Biochemist: The target is N-acetylmuramic acid 6-phosphate etherase from Vibrio, and the binder is a nanobody.

Target sequence: MANDALLSALSHIVSKEQELNDLEQHFQSPKPHHKAENEQEKLKKRAVRIVMQATDCDTQTAQSLLQECGYSAKVAILMLLTGVDADLAKEKLSESDGVLHKVIKDQ

Starting nanobody: QVQLQESGGGLVQAGGSLRLSCAASGSISSNLLMGWYRQAPGKQREFVAISGDRTAIYAGSVKGRFTISRDNAKNTVYLQMNSLEPEDTAVYYCNVWQLARQYWGQGTQVTVSA

Folding the sequences together gives this model.
């Protein structure tokens, strides 16, 4: 049977694709942008919120995963939805040119 | 469906150690994200640790004292808890993330006396 939770997560991810890309560009660019500390905390909170919304995890789980993967919301979401660890999640994401919903659909 | 069975809880004096185990059975995919959460009396359930194949992630309050490990052949995750403190007293729950769903065990009680 189709996984209704996974399909719901895919719908959310597609609808938030630009926000996910903006966060990824901010946290994962080769030369990260440095912002005032309060602006950085706002961006971290946005990352936490989008991970929670896509995966239905709690705040502490989202924060801990994001801290481990350098605040890549895409990596954190992929880990929770597919069960792969951070290194494999990064590899799969790179193979799909950073397009999260493509990685999840191929699962 | 995934079924989870925790074991290894008990009563221990502060400074002591316990090792928790959790075996997963049922419809298991090859890539599991397995972990531990805990709930102390009167508090919300909180994250403790999650393990993937090559990655382990810990809550700050347990980092350095707790170690998560797993036996993929047995679909079993372990939590080695060292230097236990009374604040670690809680029901510890095994948790699995598979295909956007969470599965929870029934919990095992850990009590740390002063």

How does the starting design sit on the target?

Structural biologist: Every structure and outcome here is a prediction, with no measured affinity behind it. Numbering is sequential along each chain, rather than by an antibody scheme.

In CDR1, Asn31 lies against target Gly83 and Val84, while Leu33 covers target Met79, Leu80 and Gly83. Framework Tyr37 and Phe47 meet the target helix carrying Gln60, Thr61 and Ser64. In CDR2, Thr55 and Ile57 rest further along that helix, and Arg54 pairs with target Asp85. In CDR3, Trp97 contacts target Thr55, Cys57 and Leu80, and residues 99 to 101 reach target Leu81 and the target's N-terminal stretch.

Biochemist: Taking that as the working design, what does Gln102→Arg do in CDR3?

Structural biologist: Predicted affinity is much lower. Glutamine only grazes target Asp56, and with arginine the binder cannot be placed reliably. A nearby acid might seem to invite a positive charge, and the contacts do not explain the loss.

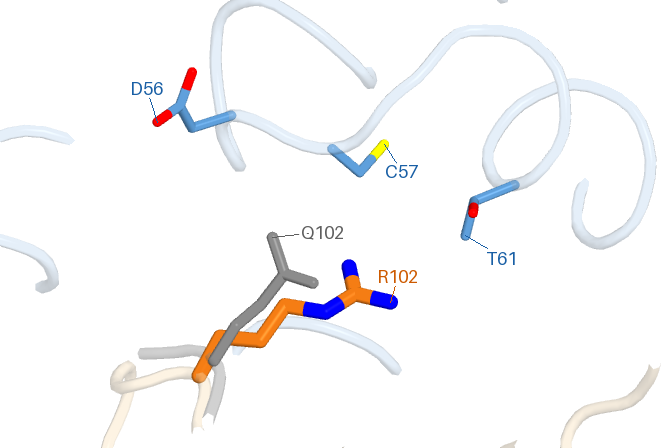
Gln102→Arg laid onto the earlier pose, with the old side chain gray, the new one orange, and target Asp56, Cys57 and Thr61 blue. Here and below, any dashes link polar atoms that lie close in one sampled model; only those that persist from model to model count as bonds in the text.

Biochemist: What about the binder's Thr55→Ser, in CDR2?

Structural biologist: That variant is a far poorer predicted binder. Threonine rests against target Glu68, whereas serine yields no dependable pose. Only a methyl group is removed, which suggests that it helps with packing or loop shape.

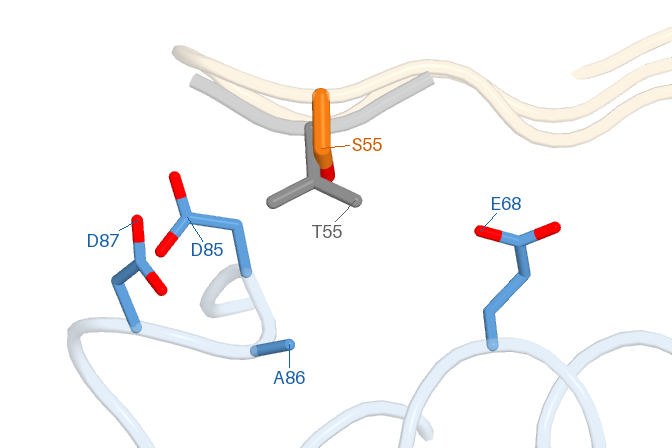
Thr55→Ser beside target Glu68, Asp85, Ala86 and Asp87.

Biochemist: And Asn31→Ser in CDR1?

Structural biologist: Predicted affinity is lower. Asparagine lies on the target loop at Gly83 and Val84. Serine may be too short to cover both, though the variant's placement is too uncertain to tell.

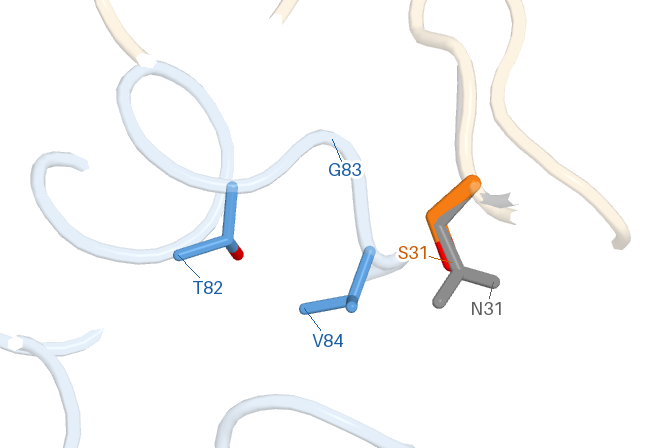
Asn31→Ser with target Thr82, Gly83 and Val84.

Biochemist: How does Arg54→Lys fare in CDR2?

Structural biologist: It gives a better predicted binder and becomes the working design. Arginine makes both a backbone hydrogen bond and a salt bridge to target Asp85; lysine keeps only the backbone bond. The salt bridge therefore seems dispensable, although the contacts do not show why lysine is preferred.

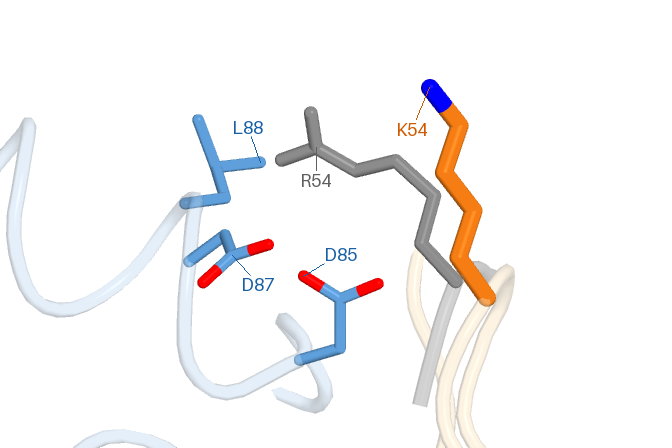
Arg54→Lys near target Asp85, Asp87 and Leu88.

Biochemist: With Lys54 in place, what happens with Leu33→Pro in CDR1?

Structural biologist: Predicted affinity falls sharply. Leucine covers the hydrophobic patch at target Met79, Leu80 and Gly83, and the proline variant has no trustworthy pose. Proline reaches less far and constrains the backbone, and either could be responsible.

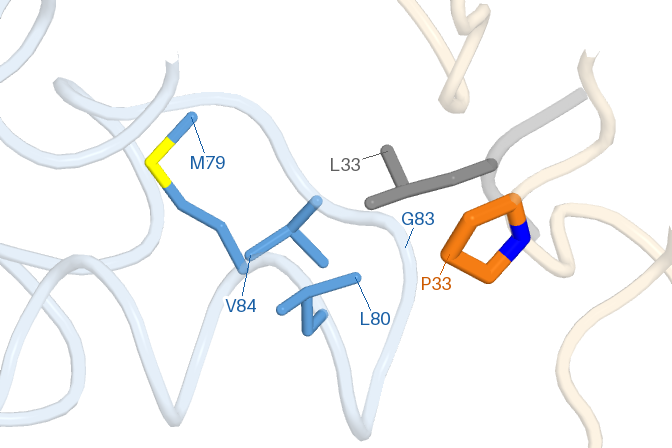
Leu33→Pro with target Met79, Leu80, Gly83 and Val84.

Biochemist: And the binder substitution Thr55→Lys?

Structural biologist: The result is a poorer predicted binder. Lysine gives up threonine's contact with target Glu68 and instead lies against target Asp87, forming a salt bridge. Apparently the new charge pair does not make up for the fit of a compact residue.

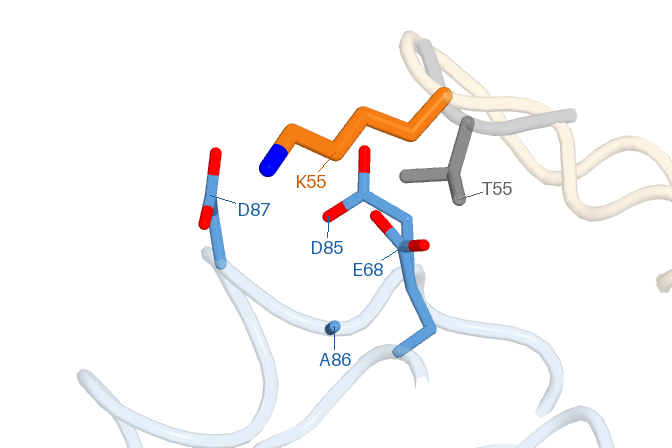
Thr55→Lys among target Glu68, Asp85, Ala86 and Asp87.

Biochemist: What does Ile57→Val do in CDR2?

Structural biologist: Predicted affinity is higher, so Val57 joins Lys54 in the working design. Isoleucine touches target Ser64, Leu65 and Glu68. Valine keeps Ser64 and Glu68, and binder Phe47 gains contact with target Thr61. The smaller side chain may let the framework settle against this helix.

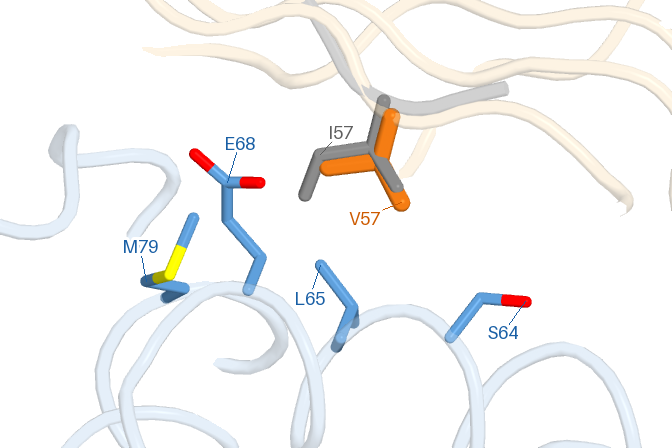
Ile57→Val with target Ser64, Leu65, Glu68 and Met79.

Biochemist: How does the binder's Thr55→Ser behave in this background?

Structural biologist: It is again a much poorer predicted binder. Threonine now hydrogen-bonds to target Asp85 as well as touching Glu68, while serine leaves the complex without a reliable arrangement. A hydroxyl alone seems insufficient.

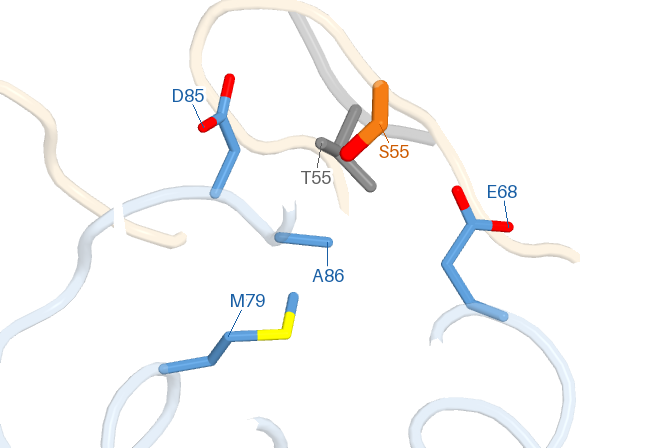
Thr55→Ser with target Glu68, Met79, Asp85 and Ala86.

Biochemist: What about Asn31→Ala in CDR1?

Structural biologist: Predicted affinity is far lower. Asparagine touches target Gly83, but alanine holds no lasting contact. Binder Thr55 also loses its hydrogen bond to target Asp85, and binder Trp97 its contact with target Thr55. Trimming this side chain may thus shift the wider interface.

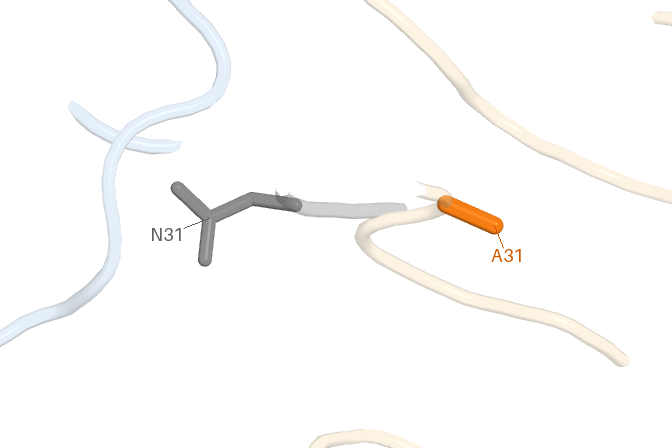
Asn31→Ala with the old binder laid onto the new pose and no target residue near enough to draw.

Biochemist: And Leu33→Pro, now that the binder carries Val57?

Structural biologist: This variant is a far poorer predicted binder too. Proline still touches target Leu80 and Gly83 but misses Met79. Binder Asn31 leaves target Gly83, and binder Asp53 loses its backbone hydrogen bond to target Asp85. Those two acids are no longer close, but any relief from repulsion appears too small to compensate.

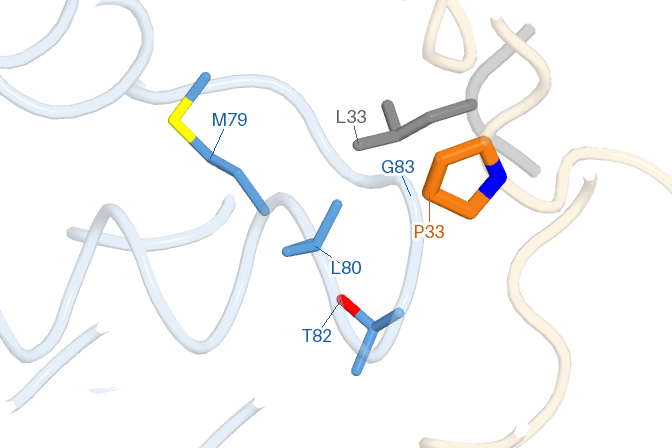
Leu33→Pro beside target Met79, Leu80, Thr82 and Gly83.

Biochemist: What comes of Thr55→Val in the binder?

Structural biologist: A large drop in predicted affinity. Valine has roughly the shape that threonine presents to target Glu68, but no hydroxyl to offer target Asp85. That is a plausible cause, though no dependable pose emerges to confirm it.

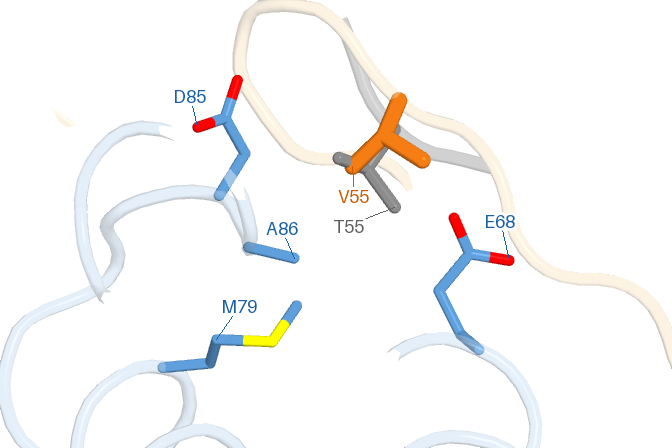
Thr55→Val with target Glu68, Met79, Asp85 and Ala86.

Biochemist: How about Leu99→Met in CDR3?

Structural biologist: Predicted affinity is essentially unchanged, and leucine stays. Both residues hydrogen-bond through their backbone to target Asn3, an interaction that need not depend on which hydrophobic side chain is attached.

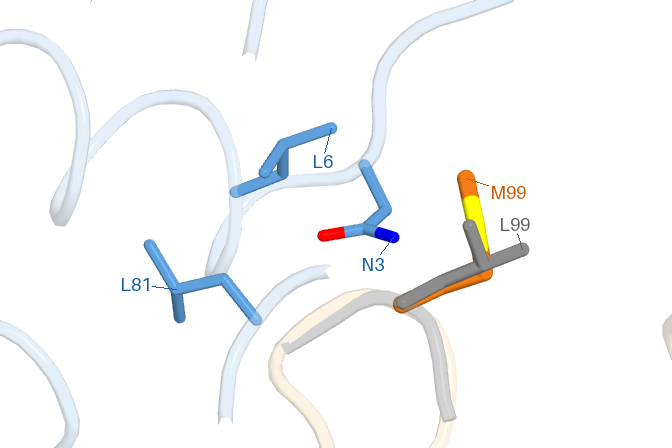
Leu99→Met near target Asn3, Leu6 and Leu81.

Biochemist: And Leu32→His in CDR1?

Structural biologist: That is a better predicted binder, and His32 is carried forward with Lys54 and Val57. Leucine and histidine each only brush target Gly83, and binder Trp97 loses contact with target Thr55, so the contacts do not explain the gain. A more polar residue might suit this edge of the interface.

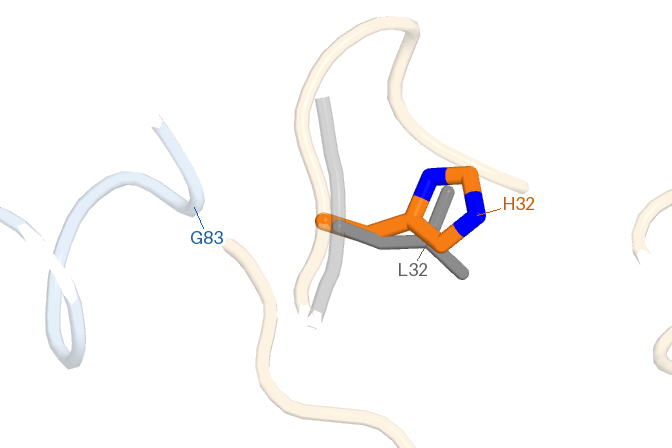
Leu32→His beside target Gly83.

Biochemist: With His32 present, what does the binder's Thr55→Val do?

Structural biologist: Predicted affinity is much lower. Here threonine touches target Glu68 and Met79, and hydrogen-bonds to target Asp85 through both backbone and side chain. Valine lies against Glu68 and Asp85, but loses Met79 and both bonds. Taken with serine and lysine, this suggests the site needs a small branched shape and a hydroxyl together.

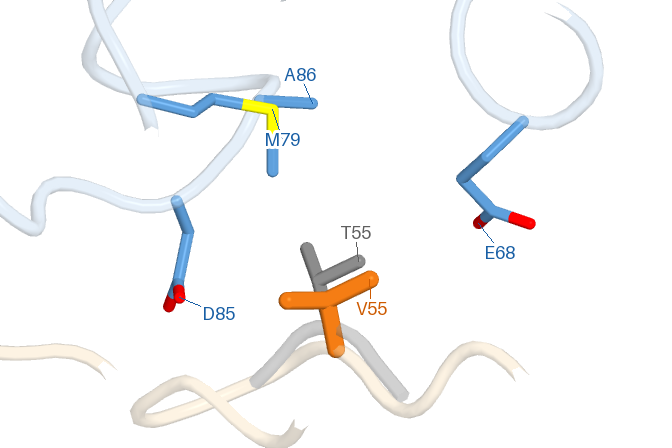
Thr55→Val among target Glu68, Met79, Asp85 and Ala86.

Biochemist: What about Asn31→Asp in CDR1?

Structural biologist: The two are comparable predicted binders, so Asn31 remains. Aspartate is nearly the same shape and keeps the contacts with target Gly83 and Val84. Size and shape appear to matter more here than charge.

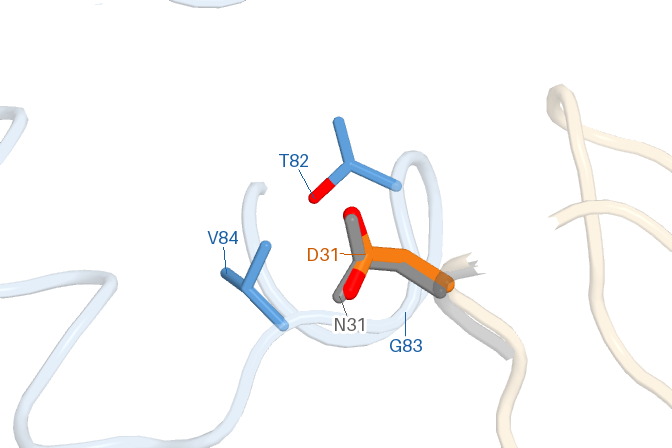
Asn31→Asp with target Thr82, Gly83 and Val84.

Biochemist: How does Ala100→Asp fare in CDR3?

Structural biologist: It makes a far poorer predicted binder. Alanine tucks against target Ala5 and Leu6 and shares a main-chain hydrogen bond with target Leu81. With aspartate, no convincing pose appears. A larger, charged group probably fits badly among those nonpolar side chains.

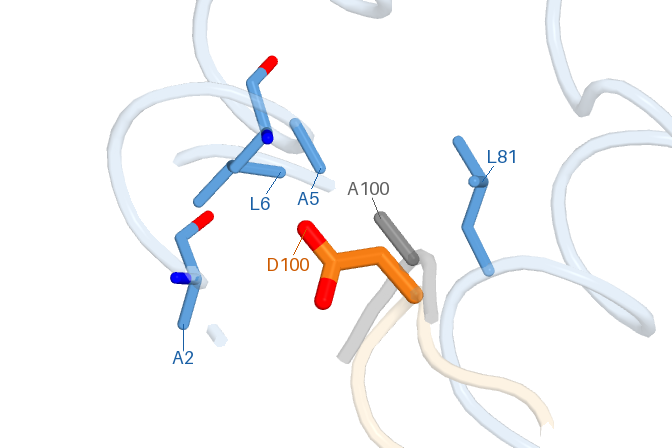
Ala100→Asp near target Ala2, Ala5, Leu6 and Leu81.

Biochemist: And Asp53→Asn in CDR2?

Structural biologist: Predicted affinity stays about level, and the working design keeps Asp53. Asparagine retains the backbone hydrogen bond to target Asp85 but not the packing against it. Removing a negative charge beside that acid brings no evident benefit.

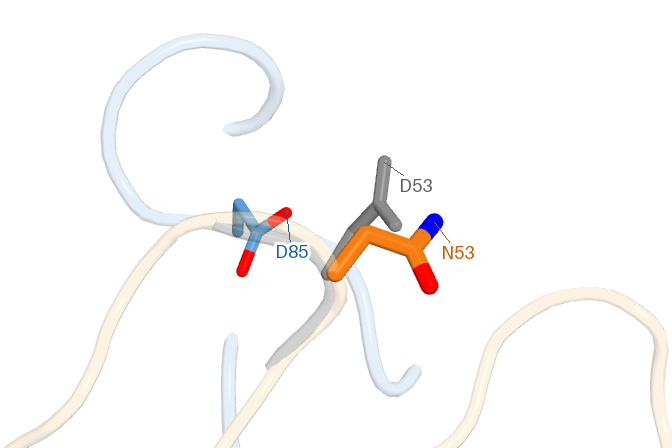
Asp53→Asn beside target Asp85.

Biochemist: What does Asn31→Ser do in the current working design?

Structural biologist: It lowers predicted affinity. Serine keeps asparagine's contact with target Val84 but not with Gly83. Binder His32 gains a main-chain hydrogen bond with target Gly83, while binder Thr55 loses its backbone bond to target Asp85. As with alanine, shortening residue 31 seems to disturb CDR2.

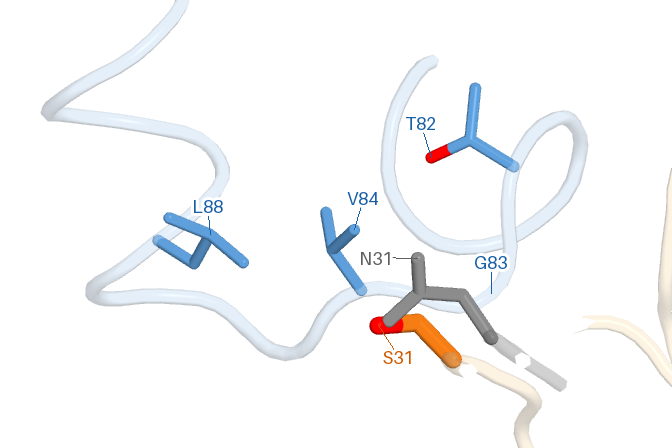
Asn31→Ser with target Thr82, Gly83, Val84 and Leu88.

Biochemist: Which design comes out best overall?

Structural biologist: The one carrying Leu32→His, Arg54→Lys and Ile57→Val. Its predicted affinity is much higher than the starting design's, and its interface is modelled with confidence.

Final nanobody: QVQLQESGGGLVQAGGSLRLSCAASGSISSNHLMGWYRQAPGKQREFVAISGDKTAVYAGSVKGRFTISRDNAKNTVYLQMNSLEPEDTAVYYCNVWQLARQYWGQGTQVTVSA

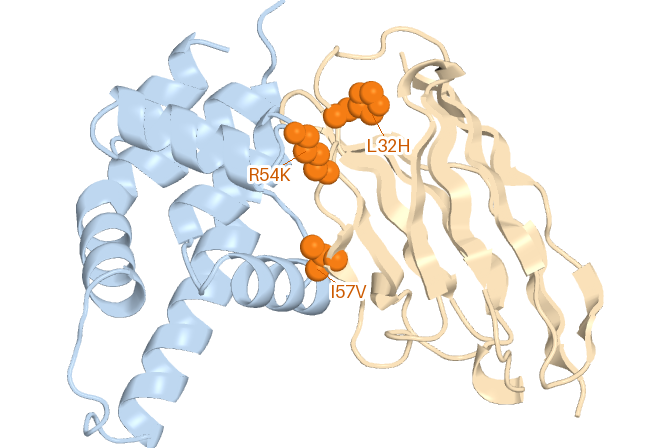
The whole final complex, with the target pale blue, the binder pale orange, and the side chains that differ from the start as orange spheres.

Biochemist: So what does this target want from a binder?

Structural biologist: The predictions favor a close fit around the target's stretch from Met79 to Asp85. That means leucine at binder position 33 on the hydrophobic patch, asparagine or aspartate at 31 against the loop, and threonine at 55 for both packing and hydrogen bonding. Binder positions 53 and 54 hold target Asp85 through their backbones, with aspartate or asparagine acceptable at 53 and lysine preferred to arginine at 54. Histidine is favored over leucine at 32, despite little contact.

Along the target helix from Gln60 to Glu68, the models favor binder Val57, which in the final complex also reaches target Leu65. In CDR3, they favor the small Ala100 and accept leucine or methionine at 99, and the final design bonds both backbones to target Leu81. Binder Tyr37, Phe47, Trp97 and Arg101 also make contacts, though no variant tests them, and Gln102 ends up hydrogen-bonded to the backbone of target Asp56.

On the binder, the predictions argue against proline at 33, serine or alanine at 31, serine, valine or lysine at 55, aspartate at 100 and arginine at 102. Although this site carries several acids, neither added positive charge helps, and the models favor preserving fit and hydrogen bonds instead.